Biochemist: A leucine in a loop near the target's N-terminus has binder side chains gathered all around it. The target is bacterial deoxyribose-phosphate aldolase, and its partner is an 85-residue minibinder.

Target: MLKKEESLMNIAKMIDHTLLKPNATKEEIKKVCEEAREYGFASVCINPCFVDLAYEMLKDTDVKVCTVVGFPLGANTIETKVVEAVEAVKKGATEIDMVLNISMLKSGEYDYVKKEIGEVVKAVKSHGDIVVKVILETCYLSDEEKIKACEISKEAGADFVKTSTGFGPGGATVEDVKLMRKVVGENFGVKASGGIRSYEDAKAMIEAGANRIGASAGVKIVEEWKKQGLG

Starting binder: SRSRAEIYLENGLVTEQDIREASPYARAIYERLAAGAAARAAGEPGAMTADELDDEFDTFFSVLSAKIQIRIYARIRQYLERRRQ

The two are predicted to dock like this:
Amino acid sequence: MLKKEESLMNIAKMIDHTLLKPNATKEEIKKVCEEAREYGFASVCINPCFVDLAYEMLKDTDVKVCTVVGFPLGANTIETKVVEAVEAVKKGATEIDMVLNISMLKSGEYDYVKKEIGEVVKAVKSHGDIVVKVILETCYLSDEEKIKACEISKEAGADFVKTSTGFGPGGATVEDVKLMRKVVGENFGVKASGGIRSYEDAKAMIEAGANRIGASAGVKIVEEWKKQGLG
Amino acid sequence: SRSRAEIYLENGLVTEQDIREASPYARAIYERLAAGAAARAAGEPGAMTADELDDEFDTFFSVLSAKIQIRIYARIRQYLERRRQ
């Protein structure tokens, strides 16, 4: 059994408790919000049409409302992503997980990708203390493209880089999280998501350099963390 | 045994700059946390337990801006890595 002094922090404060499936019901979203209140997760991460519901359920707590923009393909136009992000913030989201334009990145259109991220950042941050996370969708990227996307995201003023939508052919890997952390440095956010189903999975990503975990198994992760005498 | 909160405070993982940049609300929580840790270290009757100190740290952390959270997390991760080596 690990000593308390060797554990990180309450792992719940590192978890964005997630339900993004296209057939999620209001009842399922309410349950996610209830669980987030009970366990004290960093956020709930839900589709844009549920932002107002999540806000109403969580506004008296420290749990943040996180939603997605241009999700999952990243293929929406810059103007559409900006409108989507601002609408979400006006309805109560304080964390925005946007998918970069994967096609433009792979096409070498780096100025386009930087402008896209920058315009979303500028627009949402004019409304308050808003966190912007850029989803790279690492499963479609070479290491060179991962490095470039991290650099662009940081230069454009984002707060985090995030590995995966959860809808691609692959999710978070230890190798990708290590690379992303190396590129963005120690004073930048790294979110691991996709396929994180246990405390062991979450621990591996945290040790690799993630400071946020996107997971639908947040309750299981916290319960396993508690059973090890860490919290 | 020592709480996570006590270990992090003793090792300087929350800095004066973090507190200076924090909101007045977050600073008030930090002051309760620091006073609680000091009282526990002194063995004062009725001092916070280790679990209560960890809960207070979690509350402090959760109300910080993402920028400050990221810096504190970075120091915690580095501290734990050094201990494993």
């Amino acid at each position: 059994m690990l000593k308390k002094e060797e554990s990180l922090m309450n792992i719940a404060k590192m978890i964005d408790h997630t339900l993004l499936k296209p057939n999620a019901t209001k009842e399922e979203i309410k349950k996610v919000c209830e669980e987030a209140r009970e366990y004290g997760f960093a956020s709930v991460c839900i589709n844009p049409c549920f932002v107002d519901l999540a806000y109403e359920m969580l506004k008296d707590t420290d749990v943040k409302v996180c939603t997605v923009v241009g999700f999952p393909l990243g293929a929406n136009t810059i103007e559409t992503k900006v409108v989507e992000a601002v609408e979400a913030v006006k309805k109560g989201a304080t964390e925005i997980d946007m998918v970069l334009n994967i096609s433009m990145l792979k096409s070498g259109e780096y100025d386009y990708v930087k402008k896209e991220i920058g315009e979303v950042v500028k627009a949402v941050k004019s409304h308050g203390d808003i966190v912007v996370k850029v989803i790279l969708e690492t499963c479609y990227l070479s290491d060179e493209e991962k490095i470039k996307a991290c650099e662009i995201s940081k230069e454009a003023g984002a707060d985090f880089v995030k590995t995966s939508t959860g809808f691609g052919p692959g999710g978070a890997t230890v190798e990708d999280v290590k690379l992303m952390r190396k590129v963005v440095g120690e004073n930048f956010g790294v979110k691991a998501s996709g396929g994180i189903r246990s405390y062991e999975d979450a621990k591996a990503m945290i040790e690799a350099g993630a400071n946020r975990i996107g997971a639908s198994a947040g309750v299981k992760i916290v319960e396993e963390w508690k059973k090890q005498g860490l919290g | 045994s020592r709480s996570r909160a006590e270990i992090y405070l003793e090792n300087g993982l929350v800095t004066e700059q973090d507190i200076r940049e924090a909101s007045p609300y977050a600073r008030a929580i930090y002051e309760r946390l620091a006073a609680g840790a000091a009282a526990r270290a002194a063995g004062e009757p009725g001092a916070m337990t280790a679990d209560e100190l960890d809960d207070e740290f979690d509350t402090f952390f959760s109300v910080l801006s993402a920028k400050i959270q990221i810096r504190i997390y970075a120091r915690i991760r580095q501290y734990l890595e050094r201990r494993r080596q």

How are the variants compared?

Structural biologist: Every structure and every effect on binding here is computed rather than measured. Each step makes substitutions in the parent sequence, the best design so far, and is judged against it.

Biochemist: What happens with D58->F and F61->L together?

Structural biologist: Both are in binder helix 4. D58 hydrogen-bonds to target N10 and lies against target K13, while F61 rests on target M9. The double variant is a far poorer predicted binder, so the parent sequence stays. It has no reliable modelled placement, which leaves its contacts unknown, and neither substitution can be blamed alone.

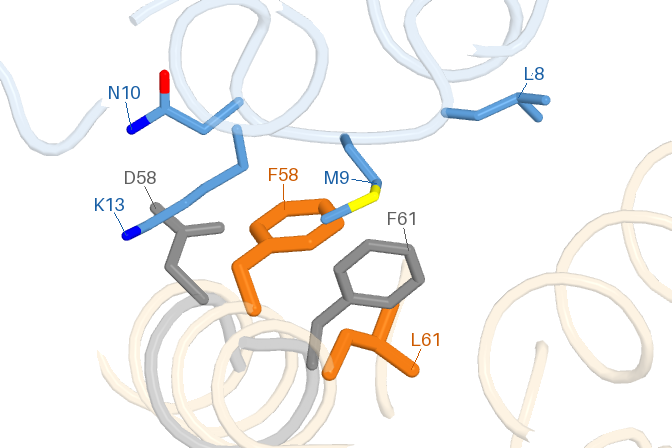
D58->F and F61->L near target L8, M9, N10 and K13, with old side chains gray, new ones orange and target residues blue. Each close-up shows one of several predicted models, with close polar atoms joined by dashes; the text goes by what most predictions agree on, which may be fewer bonds.

Biochemist: What about R83->H?

Structural biologist: R83, in binder helix 5, forms salt bridges with target E5 and E6. The substitution is predicted to be tolerated, without gain, and is not kept. Histidine makes no lasting contact with the target, which suggests those salt bridges contribute little.

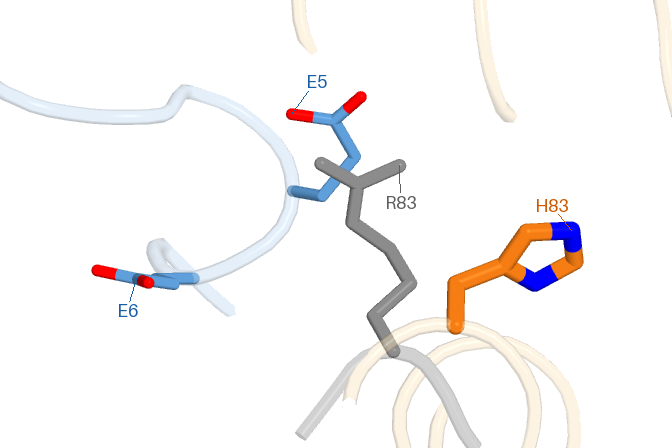
R83->H beside target E5 and E6.

Biochemist: And I70->M, in the same helix?

Structural biologist: I70 lies against target N187, F188 and G189, where a loop runs into a strand. Methionine is disfavored by the calculation. It keeps those neighbors and reaches target N211, but binder D58 loses its hydrogen bond to target N10, and binder Y73 and R77 lose packing against target A210 and G209, respectively. The longer side chain may shift how the binder sits.

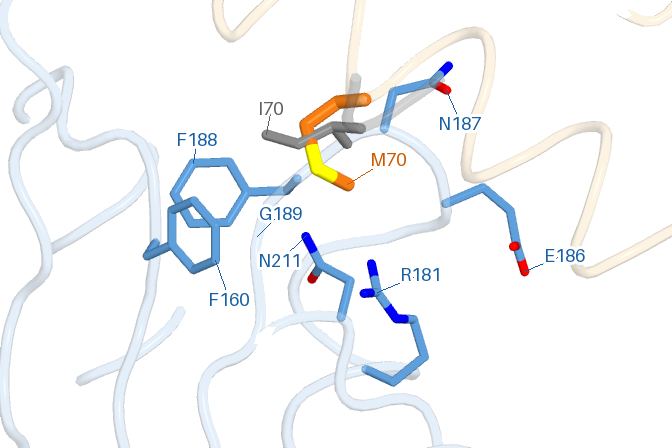
I70->M with target N187, F188, G189 and N211.

Biochemist: How does I70->T fare alongside R84->A?

Structural biologist: Besides that isoleucine, this replaces a helix 5 arginine paired with target E207. Predicted binding is about unchanged, and neither substitution is carried forward. Threonine still touches target N187 and F188 and hydrogen-bonds to N211, while alanine has no stable partner. Binder R71 also meets target N187. Threonine branches at the beta carbon as isoleucine does and may stand in for it, though the pairing hides the separate effects.

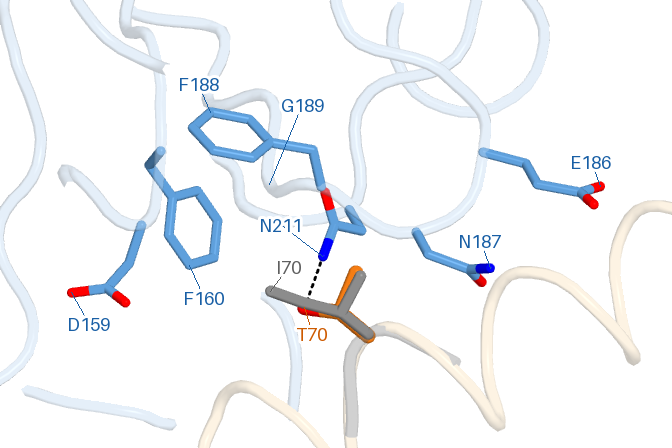
I70->T with target N187, F188, G189 and N211.

Biochemist: What does I70->Y do?

Structural biologist: It puts an aromatic ring where isoleucine meets target N187 through G189. This variant is expected to be a much weaker binder. The calculation cannot place it on the target with confidence, so crowding by the ring is only a guess.

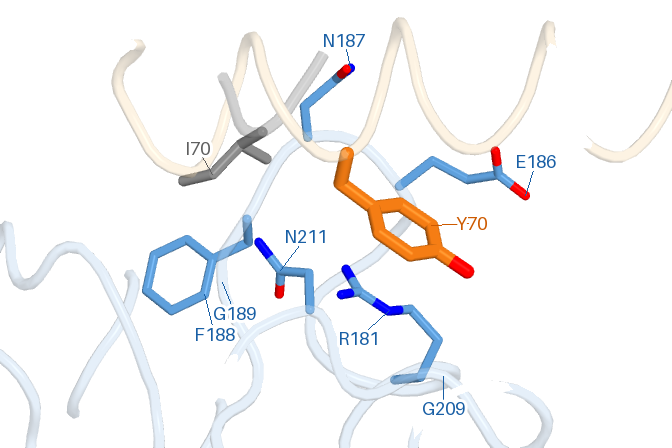
I70->Y near target N187, F188 and G189.

Biochemist: And D58->K?

Structural biologist: This reverses the charge of the aspartate touching target N10 and K13. It is predicted to be severely damaging, and no trustworthy bound arrangement emerges. Lysine may be repelled by target K13. Losing the aspartate's fit to N10 and K13 would also be consistent with the earlier variant carrying phenylalanine here.

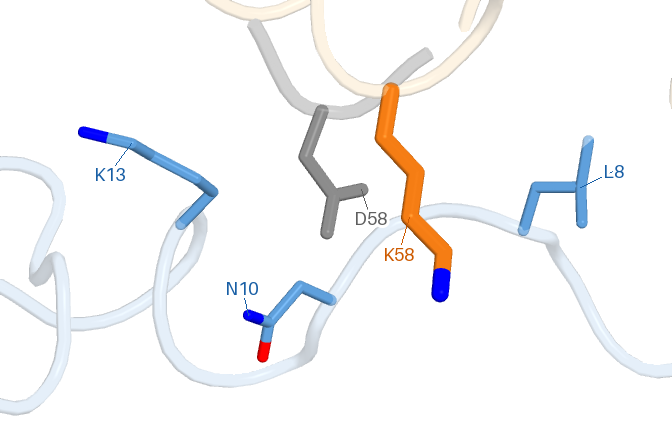
D58->K near target L8, N10 and K13.

Biochemist: What about Y25->R?

Structural biologist: Y25, in binder helix 3, has no consistent contact with the target. The variant is a better predicted binder and becomes the parent sequence. Arginine forms a salt bridge with D62 in a target loop, and binder V63 now touches that aspartate too. Some contacts fade, including the hydrogen bond from binder D58 to target N10, but the new charge pair plausibly outweighs them.

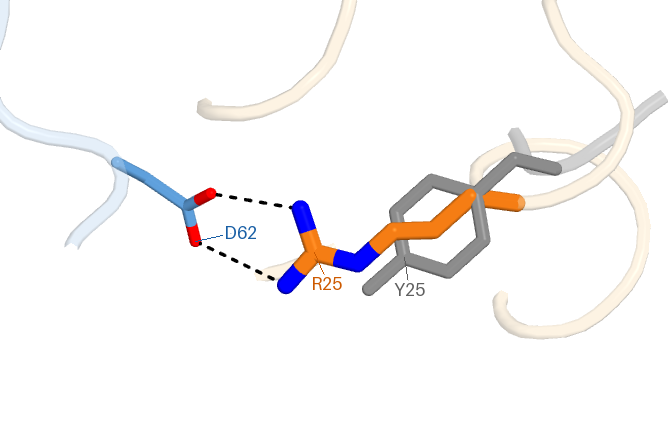
Y25->R beside target D62.

Biochemist: With R25 in the binder, how does I70->Y fare?

Structural biologist: The isoleucine still rests on target N187, F188 and G189, and tyrosine is again strongly disfavored by the calculation. This time it is modelled touching the same residues and hydrogen-bonding to the N187 backbone. Those contacts do not explain the drop, though the ring may be too bulky to sit comfortably.

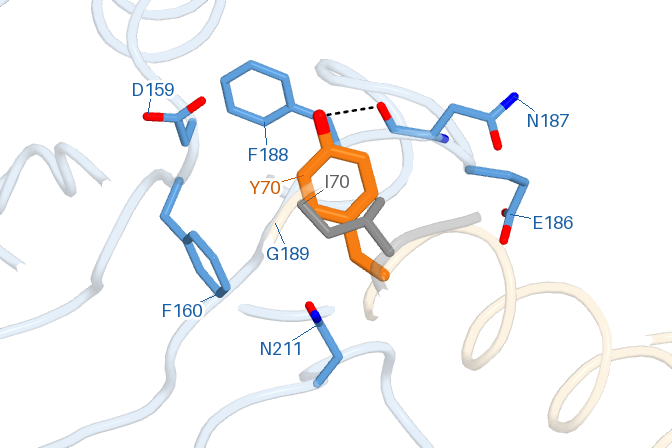
I70->Y with target F160, N187, F188 and G189.

Biochemist: And I70->S?

Structural biologist: A small polar side chain replaces isoleucine against that same stretch. The result is a far poorer predicted binder. Serine hydrogen-bonds to target N211 but gives up the packing on N187 through G189. Threonine makes that bond too while retaining much of the packing, so the packing appears to matter more.

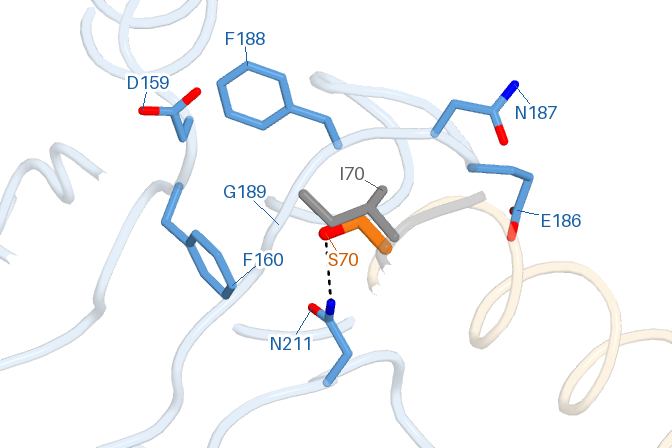
I70->S with target N187, F188, G189 and N211.

Biochemist: What comes of R77->K?

Structural biologist: R77, in binder helix 5, pairs with target E186 while lying close to the positively charged target R181. The calculation has no real preference, so arginine stays. Lysine keeps both the salt bridge and the like-charged neighbor, suggesting that either positive side chain serves.

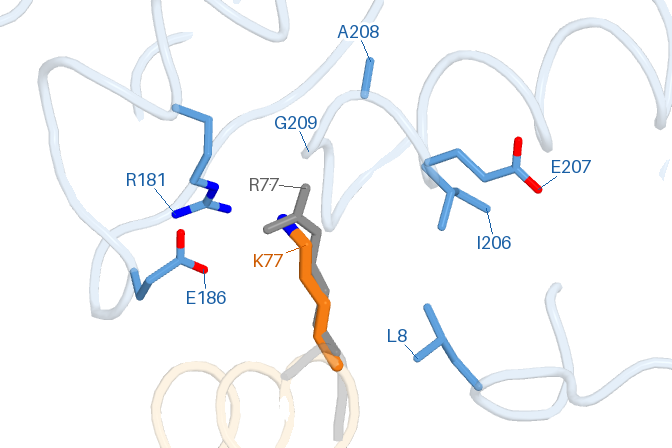
R77->K with target R181 and E186.

Biochemist: How about A66->V?

Structural biologist: A66, also in helix 5, only grazes target V131. Valine is predicted to be advantageous and joins R25 in the parent sequence. It nestles against V131 and F160, both on target strands, and its extra methyl groups probably cover hydrophobic surface that alanine leaves open. Binder Y73 also gains hydrogen bonds to the target backbone at I206 and G209, and binder F61 reaches target K13.

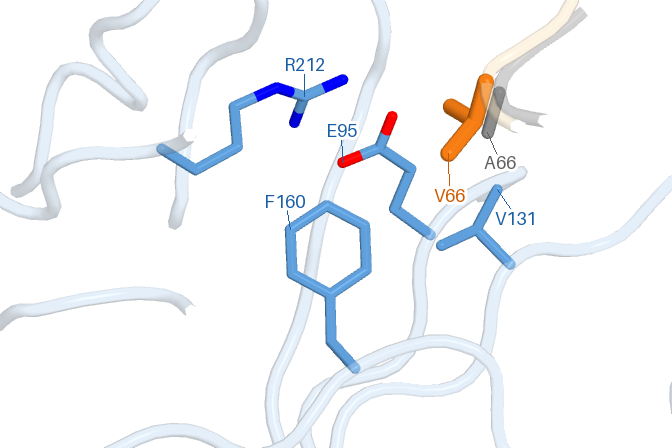
A66->V with target V131 and F160.

Biochemist: What does I70->G do in that background?

Structural biologist: It removes the side chain lying on target N187 through G189. The variant is expected to be a much weaker binder, so isoleucine stays. Glycine merely brushes target N211, and binder Y73 loses contacts with target G209 and A210. Lost packing is the likely cause, as with serine, and glycine may also loosen the helix.

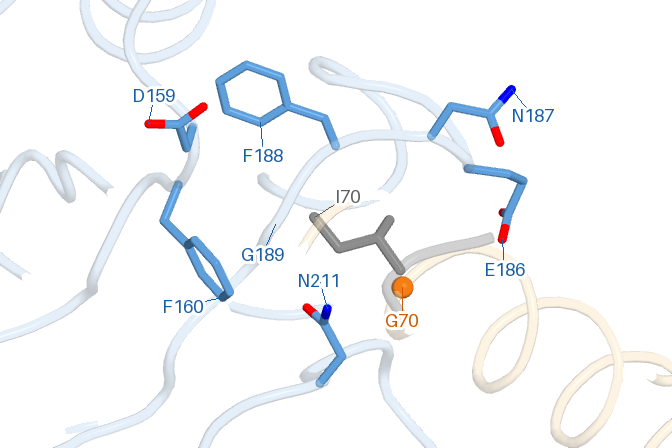
I70->G with target N187, F188, G189 and N211.

Biochemist: What about Y8->I together with Y73->Q?

Structural biologist: Y8, in binder helix 1, hydrogen-bonds to the backbone of target S7. Y73, in helix 5, touches target M14, G209, A210 and N211, with hydrogen bonds to the backbone of I206, G209 and A210. The pair is favored by the calculation, and both enter the parent sequence. Isoleucine settles against target L8, the loop leucine, while glutamine hydrogen-bonds to the side chain and backbone of target N211. Binder R4 gains contacts with target L8 and N10, including a hydrogen bond to the L8 backbone. Smaller side chains may let the binder sit more snugly, but neither substitution can be credited alone.

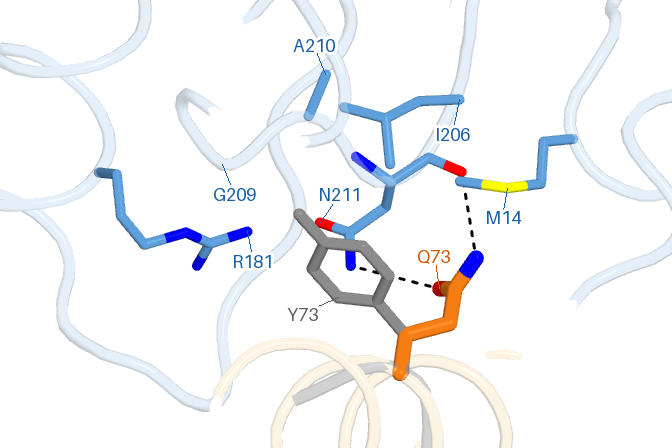
Y73->Q with target M14, I206, G209, A210 and N211.

Biochemist: And A74->Y?

Structural biologist: A74, in binder helix 5, touches target E186. Tyrosine is predicted to be tolerated but brings no advantage, so it is left out. It meets the same glutamate and finds no further partner, while a little packing is lost elsewhere. There seems to be room for a ring without much use for one.

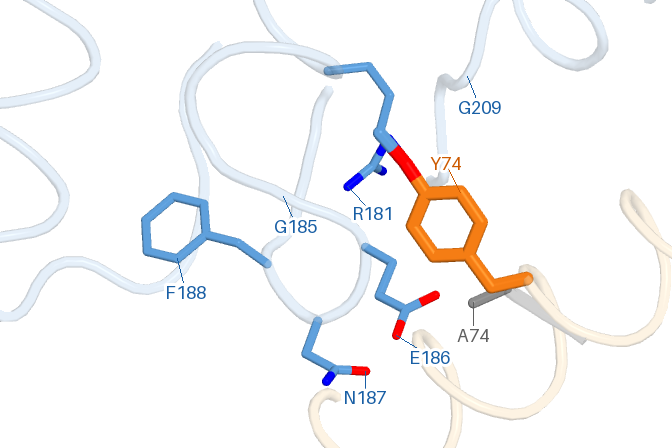
A74->Y beside target E186.

Biochemist: What happens with R2->L and A35->R?

Structural biologist: R2, in a binder loop, skims target K4 and E5, and A35, in helix 3, has no regular contact. The variant is expected to bind about as well as the parent sequence, which is retained. Neither new side chain engages the target, probably because both lie outside the main interface.

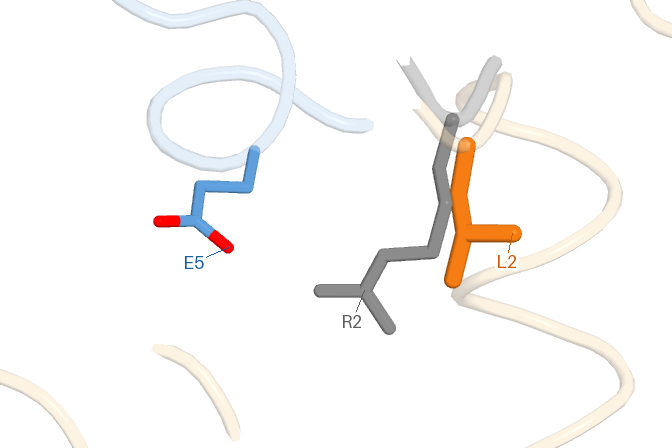
R2->L near target E5.

Biochemist: And Q73->F?

Structural biologist: Binder Q73 lies against target N211 and hydrogen-bonds to it. The calculation rates phenylalanine about equally, and glutamine stays. The ring forfeits those bonds but spreads across target M14, I206, G209, A210 and N211, while binder R77 gains a hydrogen bond to the backbone of target E207. Broader packing may make up for the lost polar contacts.

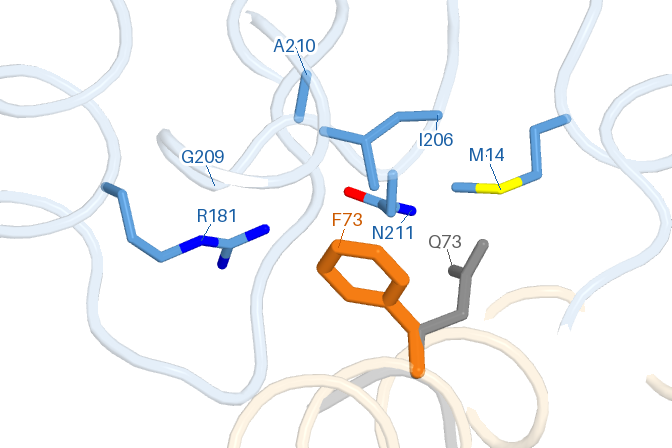
Q73->F with target M14, I206, G209, A210 and N211.

Biochemist: Which design comes out best overall?

Structural biologist: The one carrying Y8->I, Y25->R, A66->V and Y73->Q. It is a far better predicted binder than the starting design, and its interface is modelled with confidence.

Its sequence is: SRSRAEIILENGLVTEQDIREASPRARAIYERLAAGAAARAAGEPGAMTADELDDEFDTFFSVLSVKIQIRIQARIRQYLERRRQ

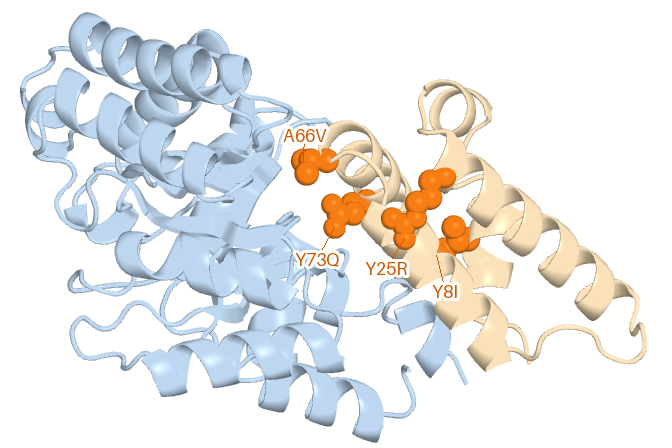
The whole final complex, with the target pale blue, the binder pale orange and side chains that differ from the start as orange spheres.

Biochemist: So what does this target want from a binder?

Structural biologist: The predictions favor compact, branched hydrophobic side chains on binder helix 5: valine at 66 against target V131 and F160, and isoleucine at 70 against target N187 through G189. They also favor arginine at binder position 25, opposite target D62, and keeping aspartate at 58, beside target N10 and K13. Isoleucine at binder position 8, on target L8, is favored in combination with glutamine at 73, on target N211, although phenylalanine at 73 does about as well.

The calculation is largely indifferent to the substitutions tried at binder positions 2, 35, 74, 77 and 83, so even a modelled salt bridge need not matter much. It argues against lysine at 58, and against phenylalanine there combined with leucine at 61. At 70 it points to a narrow requirement for size and shape: threonine is tolerated in the one pairing examined, methionine is predicted to weaken binding, and tyrosine, serine and glycine are predicted to weaken it greatly.